Nanobody substitutions against a bacterial pyrophosphokinase

The target is bacterial 2-amino-4-hydroxy-6-hydroxymethyldihydropteridine pyrophosphokinase.

Target sequence: MKMKNRAILSLGSNLGDRLMNLHTAMKLLTADTGELTINSSVYETEPWGLKEQPDFLNMVVGIETELSPQQLLSEIKYIEDELLREKSIRWGSRSIDIDILFFNDLVINSDILTIPHPEIANRRFVLVPLAEIFPDLIHPVLKKPVNSLLVNCSDPSEVKLFEQQKIIV

Starting nanobody, numbered sequentially along the chain: QVQLVESGGGLVQPGGSLRLSCVASGFTLRYSVMNWFRQAPGKEREFVAGVFFLADLIYYADSVKGRFTVSRDDAKNTVYLQMNSLKPEDTGVYYCKRNGNGGFPPLWGQGTQVTVSS

In silico complex, binder last:
Amino acid sequence: MKMKNRAILSLGSNLGDRLMNLHTAMKLLTADTGELTINSSVYETEPWGLKEQPDFLNMVVGIETELSPQQLLSEIKYIEDELLREKSIRWGSRSIDIDILFFNDLVINSDILTIPHPEIANRRFVLVPLAEIFPDLIHPVLKKPVNSLLVNCSDPSEVKLFEQQKIIV
Amino acid sequence: QVQLVESGGGLVQPGGSLRLSCVASGFTLRYSVMNWFRQAPGKEREFVAGVFFLADLIYYADSVKGRFTVSRDDAKNTVYLQMNSLKPEDTGVYYCKRNGNGGFPPLWGQGTQVTVSS
Repeated sequence: MKMKNRAILSLGSNLGDRLMNLHTAMKLLTADTGELTINSSVYETEPWGLKEQPDFLNMVVGIETELSPQQLLSEIKYIEDELLREKSIRWGSRSIDIDILFFNDLVINSDILTIPHPEIANRRFVLVPLAEIFPDLIHPVLKKPVNSLLVNCSDPSEVKLFEQQKIIV
Repeated sequence: QVQLVESGGGLVQPGGSLRLSCVASGFTLRYSVMNWFRQAPGKEREFVAGVFFLADLIYYADSVKGRFTVSRDDAKNTVYLQMNSLKPEDTGVYYCKRNGNGGFPPLWGQGTQVTVSS
């Protein structure tokens, strides 16, 4: 009997055809890791730092998977490598960046994997799309719903709509 | 039961104004991304305006910026679309939409007709 797990992932891209990269990543996730159950709108944010970088497109997706957290991480790394191979690399730029935000209600703190993702509460570009599709989700460590984390987030970064939600499922 | 009900449409002359309402039942609007879309005959639905209250985000399509204003009344669980300086091109059925969340699909209202004609 195989367990079904809920994983919530952040996807980001600031290199090449950013929207195509996000859509391709979702397609590969569906093929390799499980069923895409929901996706957010796509949002645009300006990158932080001293160097000029393209603006990021970011989104959050929910998947249902039979993979373990470690197996899911391995498939994510494979997908990132596939999309990287097709693009030139700049300092700080990425074809695709996929992070595990949550995996069920698990708390994992190991050398290779931290779940929930440690920066969720500090990043508006994560919290805005996350709150769009999982506003009532309780953070298993902070014990607060995502909507509260967004309201209390001190990150001043501007996050603006790029593409309205297109539900793939 | 979860639903959205639009009202306030009608026939108006060019340059006129209308205020559309979208009343939500069975969920709290404050936590949702709420949008207005419109559909002219023979055309695809197009985005008009939206709000994500928790993120302090309000969005407008370029074709309506400066003429339309989105607002919310949390006590009435209602989203409004104030439409000013209406043009014949604004004619269509206006839909209120809640974006999908938490395993729930997007929720659409039934629509309200807006006709801008002399």

All structures and binding outcomes here are computed predictions, not laboratory measurements.

What happens to binding if N101I/G102W is introduced into the nanobody's CDR3?

Result: Predicted binding increases greatly, and this design becomes the incumbent, the best so far and the base for further substitutions. The binder's N101 touched target I133, whereas I101 also reaches P135. G102 offered only a backbone hydrogen bond to I133. W102 keeps that bond and lays its large ring against target R6, T37, I38, G62, I63, E64 and F134. Binder Y59 also picks up target K160. The added nonpolar packing probably explains the gain, though the two substitutions cannot be credited separately.

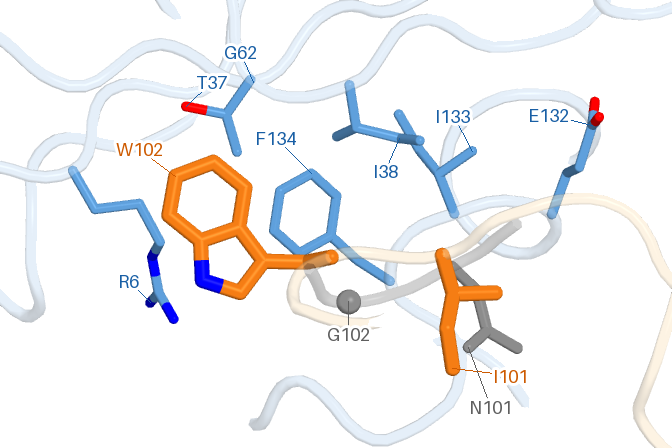
N101I/G102W near target R6, T37, I38, G62, I133 and F134, with old side chains gray, new ones orange and target residues blue. Dashes in these pictures mark polar contacts in a single prediction; the text goes by what most predictions agree on, which may be fewer bonds.

What does G100E, in CDR3, do to the interaction with the target?

Result: It loosens the predicted interaction, so the incumbent stays. Like glycine, the glutamate makes a backbone hydrogen bond to target Q165, and it adds contact with target I38. However, binder W102 loses target E64, and binder Y59 loses a hydrogen bond to the backbone of target L161. A side chain here may crowd the neighboring tryptophan.

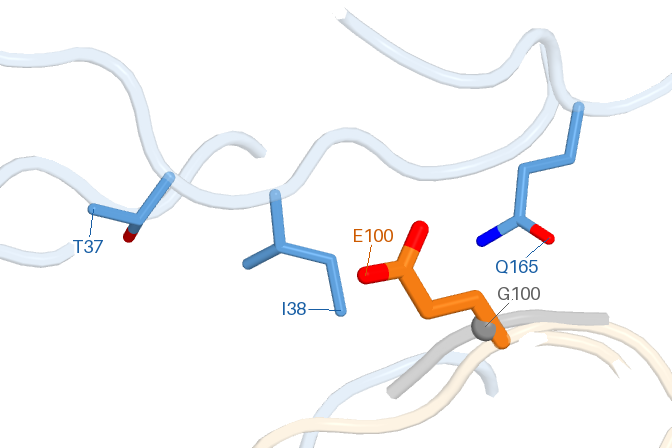
G100E beside target T37, I38 and Q165.

After L57Y, in CDR2, how well does this nanobody bind?

Result: Probably far less well than the incumbent. The leucine rested against target Y43, while the tyrosine touches K160 instead. Binder Y59 loses its contacts with target K160 and the L161 backbone, and W102 loses target E64. The ring seems a poor fit for the space beside Y43.

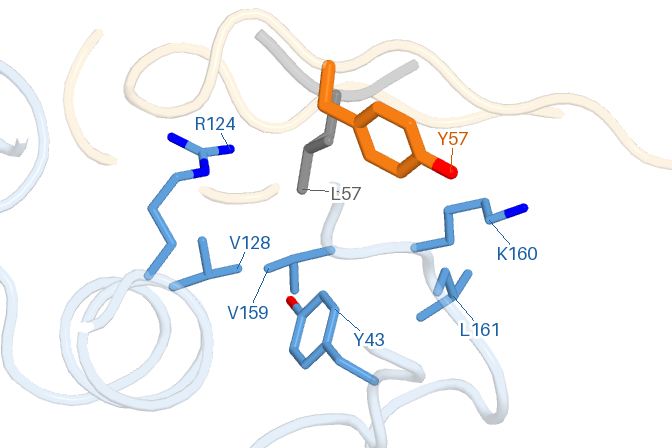
L57Y among target Y43, V128, V159, K160 and L161.

Suppose G100I were present in CDR3. Would the nanobody become a poorer binder?

Result: Yes, a much poorer one, by prediction. Isoleucine keeps glycine's backbone bond to target Q165 and packs against I38, Q165 and I167. Meanwhile binder W102 loses target G62 and E64, and binder P106 loses I167. The new contacts appear to come at the neighbors' expense.

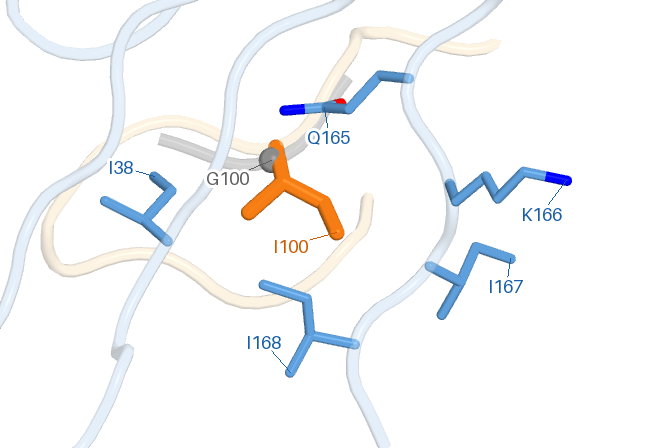
G100I near target I38, Q165 and I167.

How does L57I, in CDR2, change binding to the target?

Result: It boosts predicted binding, and the design becomes the incumbent, carrying N101I/G102W with it. Isoleucine keeps leucine's contact with target Y43 and adds V128 and V159. Branching closer to the backbone seems to suit this hydrophobic patch. Binder Y59 loses target K160 and its bond to L161 here too, so those losses alone are unlikely to explain the L57Y outcome.

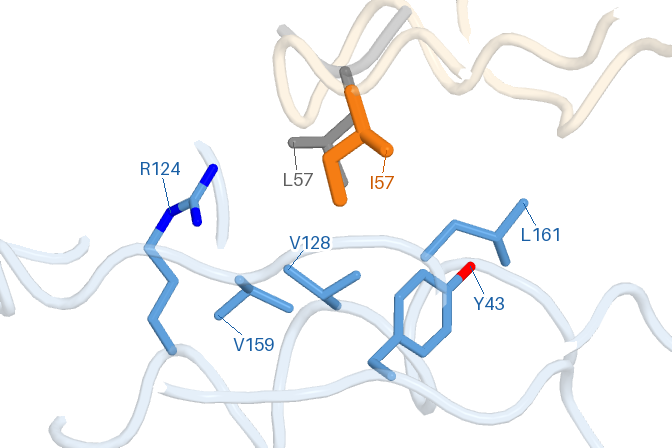
L57I among target Y43, V128 and V159.

Is N99K, in CDR3, bad news for binding?

Result: Yes, predicted binding suffers heavily. The asparagine hydrogen-bonded to target S41 and E132 and packed against Q165. Lysine forms a salt bridge with E132 but gives up the other two partners. Binder G100 also loses its bond to Q165, while binder L54 and I57 lose target L150 and V159, respectively. One charge pair apparently cannot replace a short side chain that serves several partners.

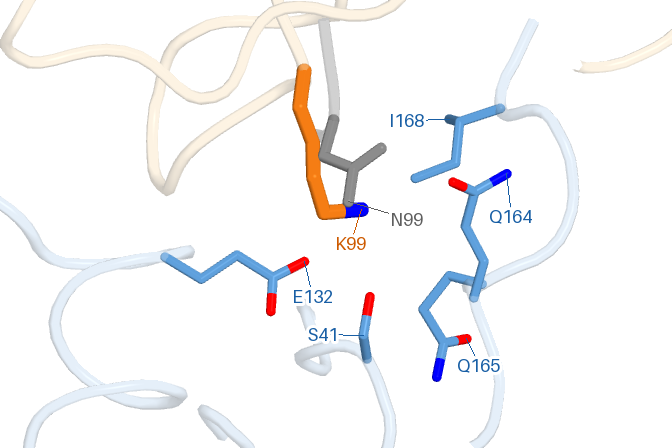
N99K near target S41, E132 and Q165.

What happens to binding if K97E is introduced at the base of CDR3?

Result: Predicted binding decreases sharply, and the variant cannot be placed on the target with confidence. The lysine only grazes target Q164 and Q165, so its contacts do not explain the drop. Reversing the charge might disturb the loop or repel the acidic target.

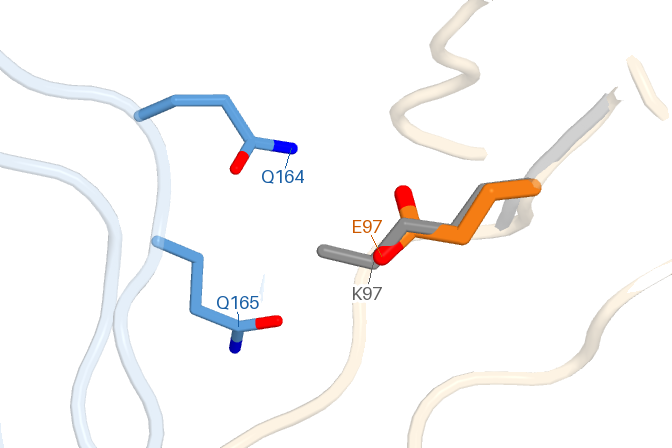
K97E laid onto the incumbent's pose, near target Q164 and Q165.

What does G100L, in CDR3, do to the interaction?

Result: It greatly loosens the predicted interaction. The backbone bond to target Q165 survives and leucine touches target I38, but binder W102 loses target G62, I63 and E64. Once more, a side chain in place of glycine seems to unseat the tryptophan.

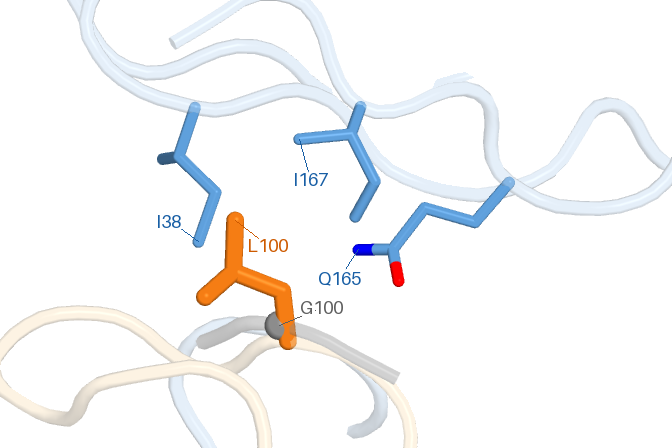
G100L near target I38, Q165 and I167.

After F52L/W102Y, in CDR2 and CDR3, how well does the nanobody bind?

Result: Probably far less well than before. Binder F52 covered target V128, A131 and E132, whereas leucine merely brushes V128. Y102 keeps the backbone bond to target I133 but, of tryptophan's packing partners, retains only R6 and F134. Binder A55 also loses target V128, and I57 loses target Y43. Both smaller side chains leave surface uncovered, and either could account for the decline.

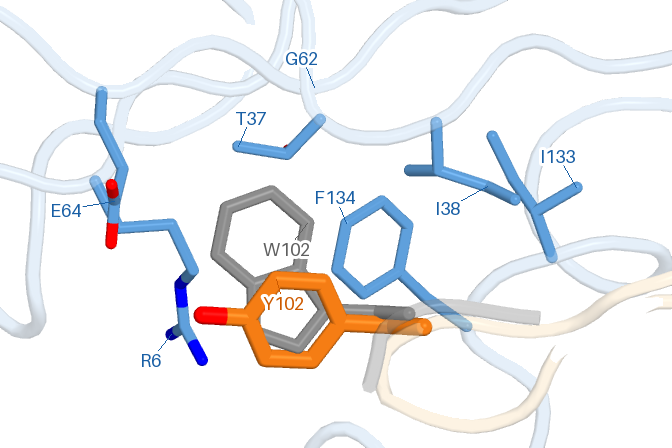
W102Y near target R6, T37, I38, G62, E64 and F134.

Suppose Y31N were present in CDR1. Would the nanobody become a poorer binder?

Result: No, it is predicted to be about as good, and the incumbent is kept. The tyrosine only skims target A131, P135 and N147, and asparagine skims the last two. This position seems to contribute little with either residue.

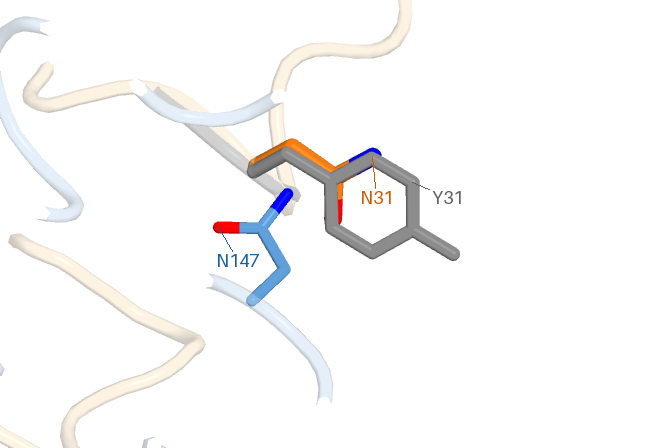
Y31N beside target N147.

How does G100H, in CDR3, change binding?

Result: It severely erodes predicted binding. Histidine keeps the backbone bond to target Q165 and adds contact with I38. Binder N99 loses its hydrogen bond to target S41, and W102 loses target T37 and G62. A polar ring appears no easier to accommodate than the aliphatic side chains.

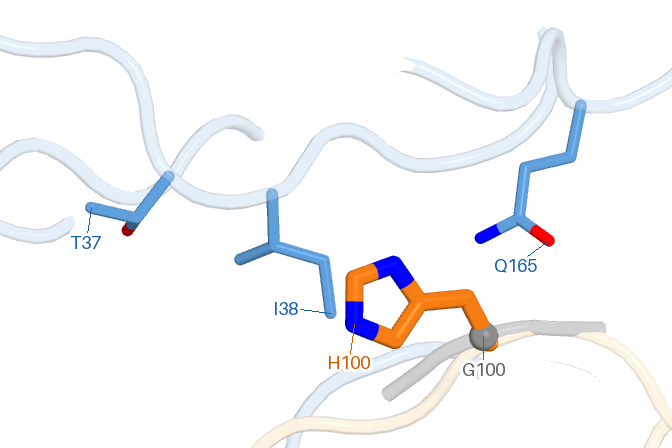
G100H near target T37, I38 and Q165.

Is I57F/W102Q, in CDR2 and CDR3, bad news for binding?

Result: Yes, predicted binding suffers badly, and no reliable pose emerges. Phenylalanine puts a ring where isoleucine fitted among target Y43, V128 and V159. Glutamine removes the broad ring that stretched from target R6 and I38 to F134. Both are plausible causes, and this design cannot separate them.

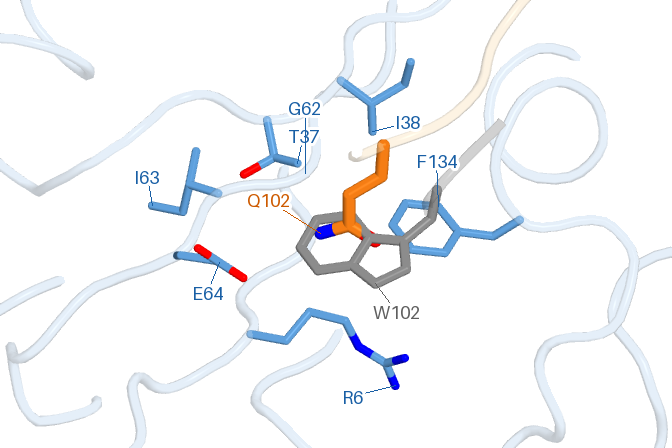
W102Q laid onto the incumbent's pose, near target R6, T37, I38, G62, I63, E64 and F134.

What happens to binding if F52L/I101P is introduced across CDR2 and CDR3?

Result: Predicted binding decreases steeply, leaving the pose uncertain. Leucine again removes the ring that covered target V128, A131 and E132. Proline replaces the isoleucine that touched target I133 and P135, and may constrain the backbone next to binder W102. F52L has fared badly in both its pairings, which casts suspicion on it without isolating it.

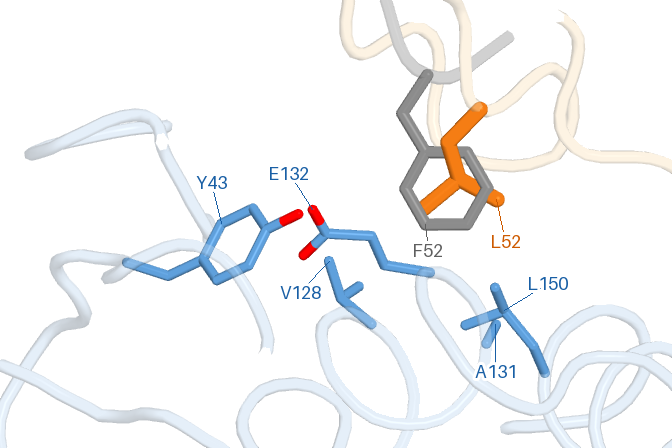
F52L near target V128, A131 and E132.

What does V33Q, in CDR1, do to the interaction?

Result: It loosens the predicted interaction a great deal. Glutamine keeps valine's contact with target E132 and gains a hydrogen bond to target Y43, while binder W102 loses target I63. These changes hardly explain so large a drop. Burying a longer, polar side chain may cost more than the new bond returns.

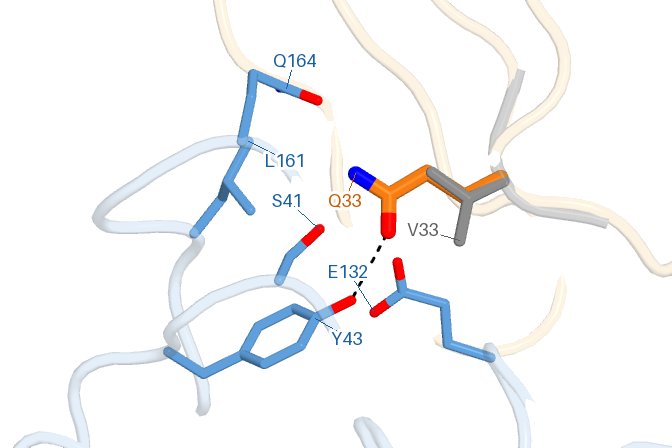
V33Q near target S41, Y43 and E132.

After G103R, in CDR3, how well does the nanobody bind?

Result: Probably less well than before. Neither glycine nor arginine makes lasting contact with the target, although binder W102 loses target I63. The effect is presumably indirect, perhaps because glycine lets the loop bend as the tryptophan requires.

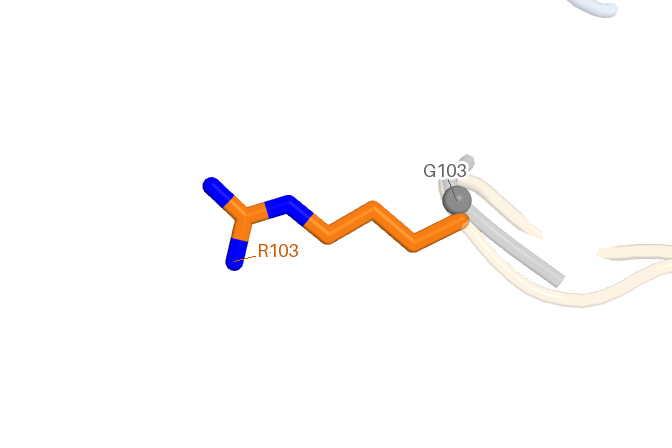
G103R, with no target residue close enough to be drawn.

Suppose Y59S were present in CDR2. Would the nanobody become a poorer binder?

Result: No, it is predicted to be a better one, and it becomes the incumbent, retaining L57I/N101I/G102W. Serine touches target L161 just as tyrosine did, and the binder's framework residue F47 now reaches L161 too. Removing the bulky ring may let the framework settle closer.

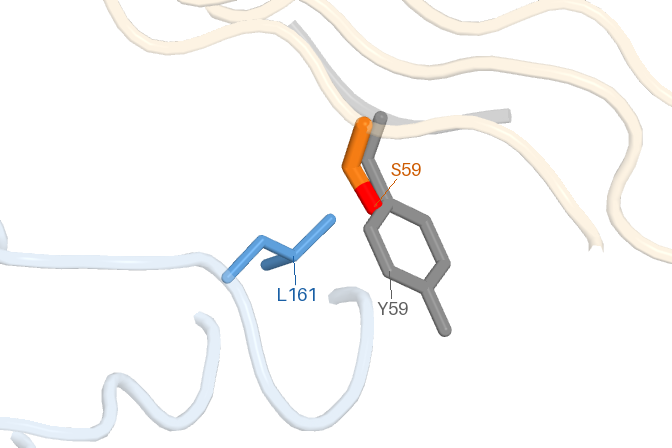
Y59S beside target L161.

How does A55Y/I101F, in CDR2 and CDR3, change binding?

Result: It strongly erodes predicted binding, and no dependable pose is found. Binder A55 sat against target V128 with its backbone hydrogen-bonded to R124, and I101 lay against target I133 and P135. A ring may be too bulky at either site, but their individual effects are unknown.

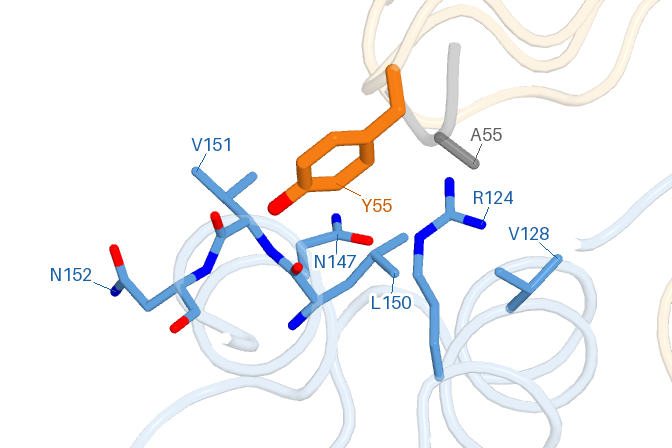
A55Y laid onto the incumbent's pose, near target R124, V128, N147, L150 and V151.

Is G100Y, in CDR3, bad news for binding?

Result: Yes, predicted binding suffers. Tyrosine keeps the backbone bond to target Q165 and touches I38, but binder I101 loses target I133 and W102 loses target G62 and E64. Every replacement for G100 contacts I38 and costs W102 some packing, which suggests crowding or an altered loop shape. Size alone does not set the penalty, since tyrosine and glutamate do less harm than isoleucine, leucine and histidine.

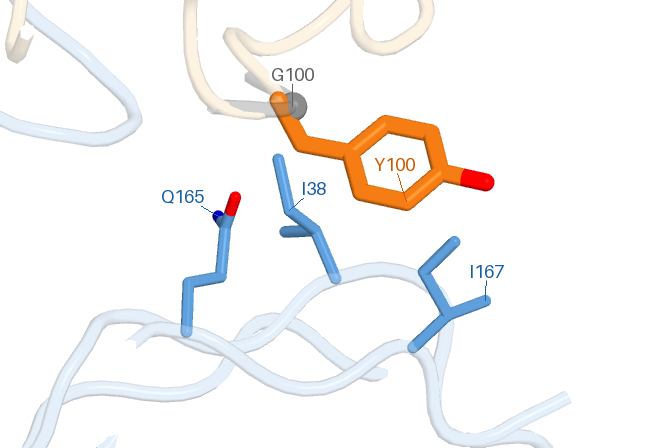
G100Y near target I38, Q165 and I167.

The best design overall carries L57I/Y59S/N101I/G102W. It is predicted to bind far better than the starting nanobody, with a confidently modelled interface.

Final sequence: QVQLVESGGGLVQPGGSLRLSCVASGFTLRYSVMNWFRQAPGKEREFVAGVFFLADIISYADSVKGRFTVSRDDAKNTVYLQMNSLKPEDTGVYYCKRNGIWGFPPLWGQGTQVTVSS

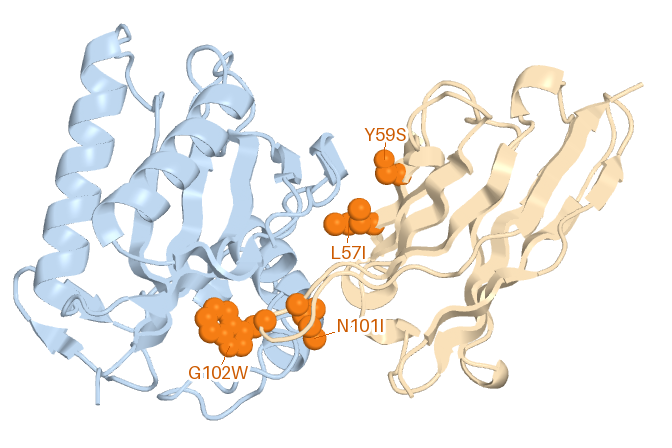
The whole final complex, with the target pale blue, the binder pale orange and the side chains that differ from the start as orange spheres.

Against this target, the predictions favor a CDR3 with tryptophan at 102, spread over the strand residues R6, T37, I38 and G62 to E64 and the loop residue F134, with its backbone bonded to target I133. Beside it they favor isoleucine at 101 against target I133 and P135, and glycine at 100 and 103. Binder position 99 suits a short, polar asparagine bridging target S41 and E132.

In CDR2, they favor isoleucine at 57 for the patch formed by target Y43, V128 and V159, and a small serine at 59 beside target L161. The best design also keeps F52 and A55 against the target helix bearing V128, although these were only changed in pairs. Binder V33 and K97 are best retained, while position 31 tolerates asparagine.

The predictions argue against side chains at 100, rings at 57, a smaller residue at 102 (tested only in pairs) and a negative charge at 97. They also warn against long polar residues at 33 or 99, where even a new hydrogen bond or salt bridge comes with much weaker predicted binding.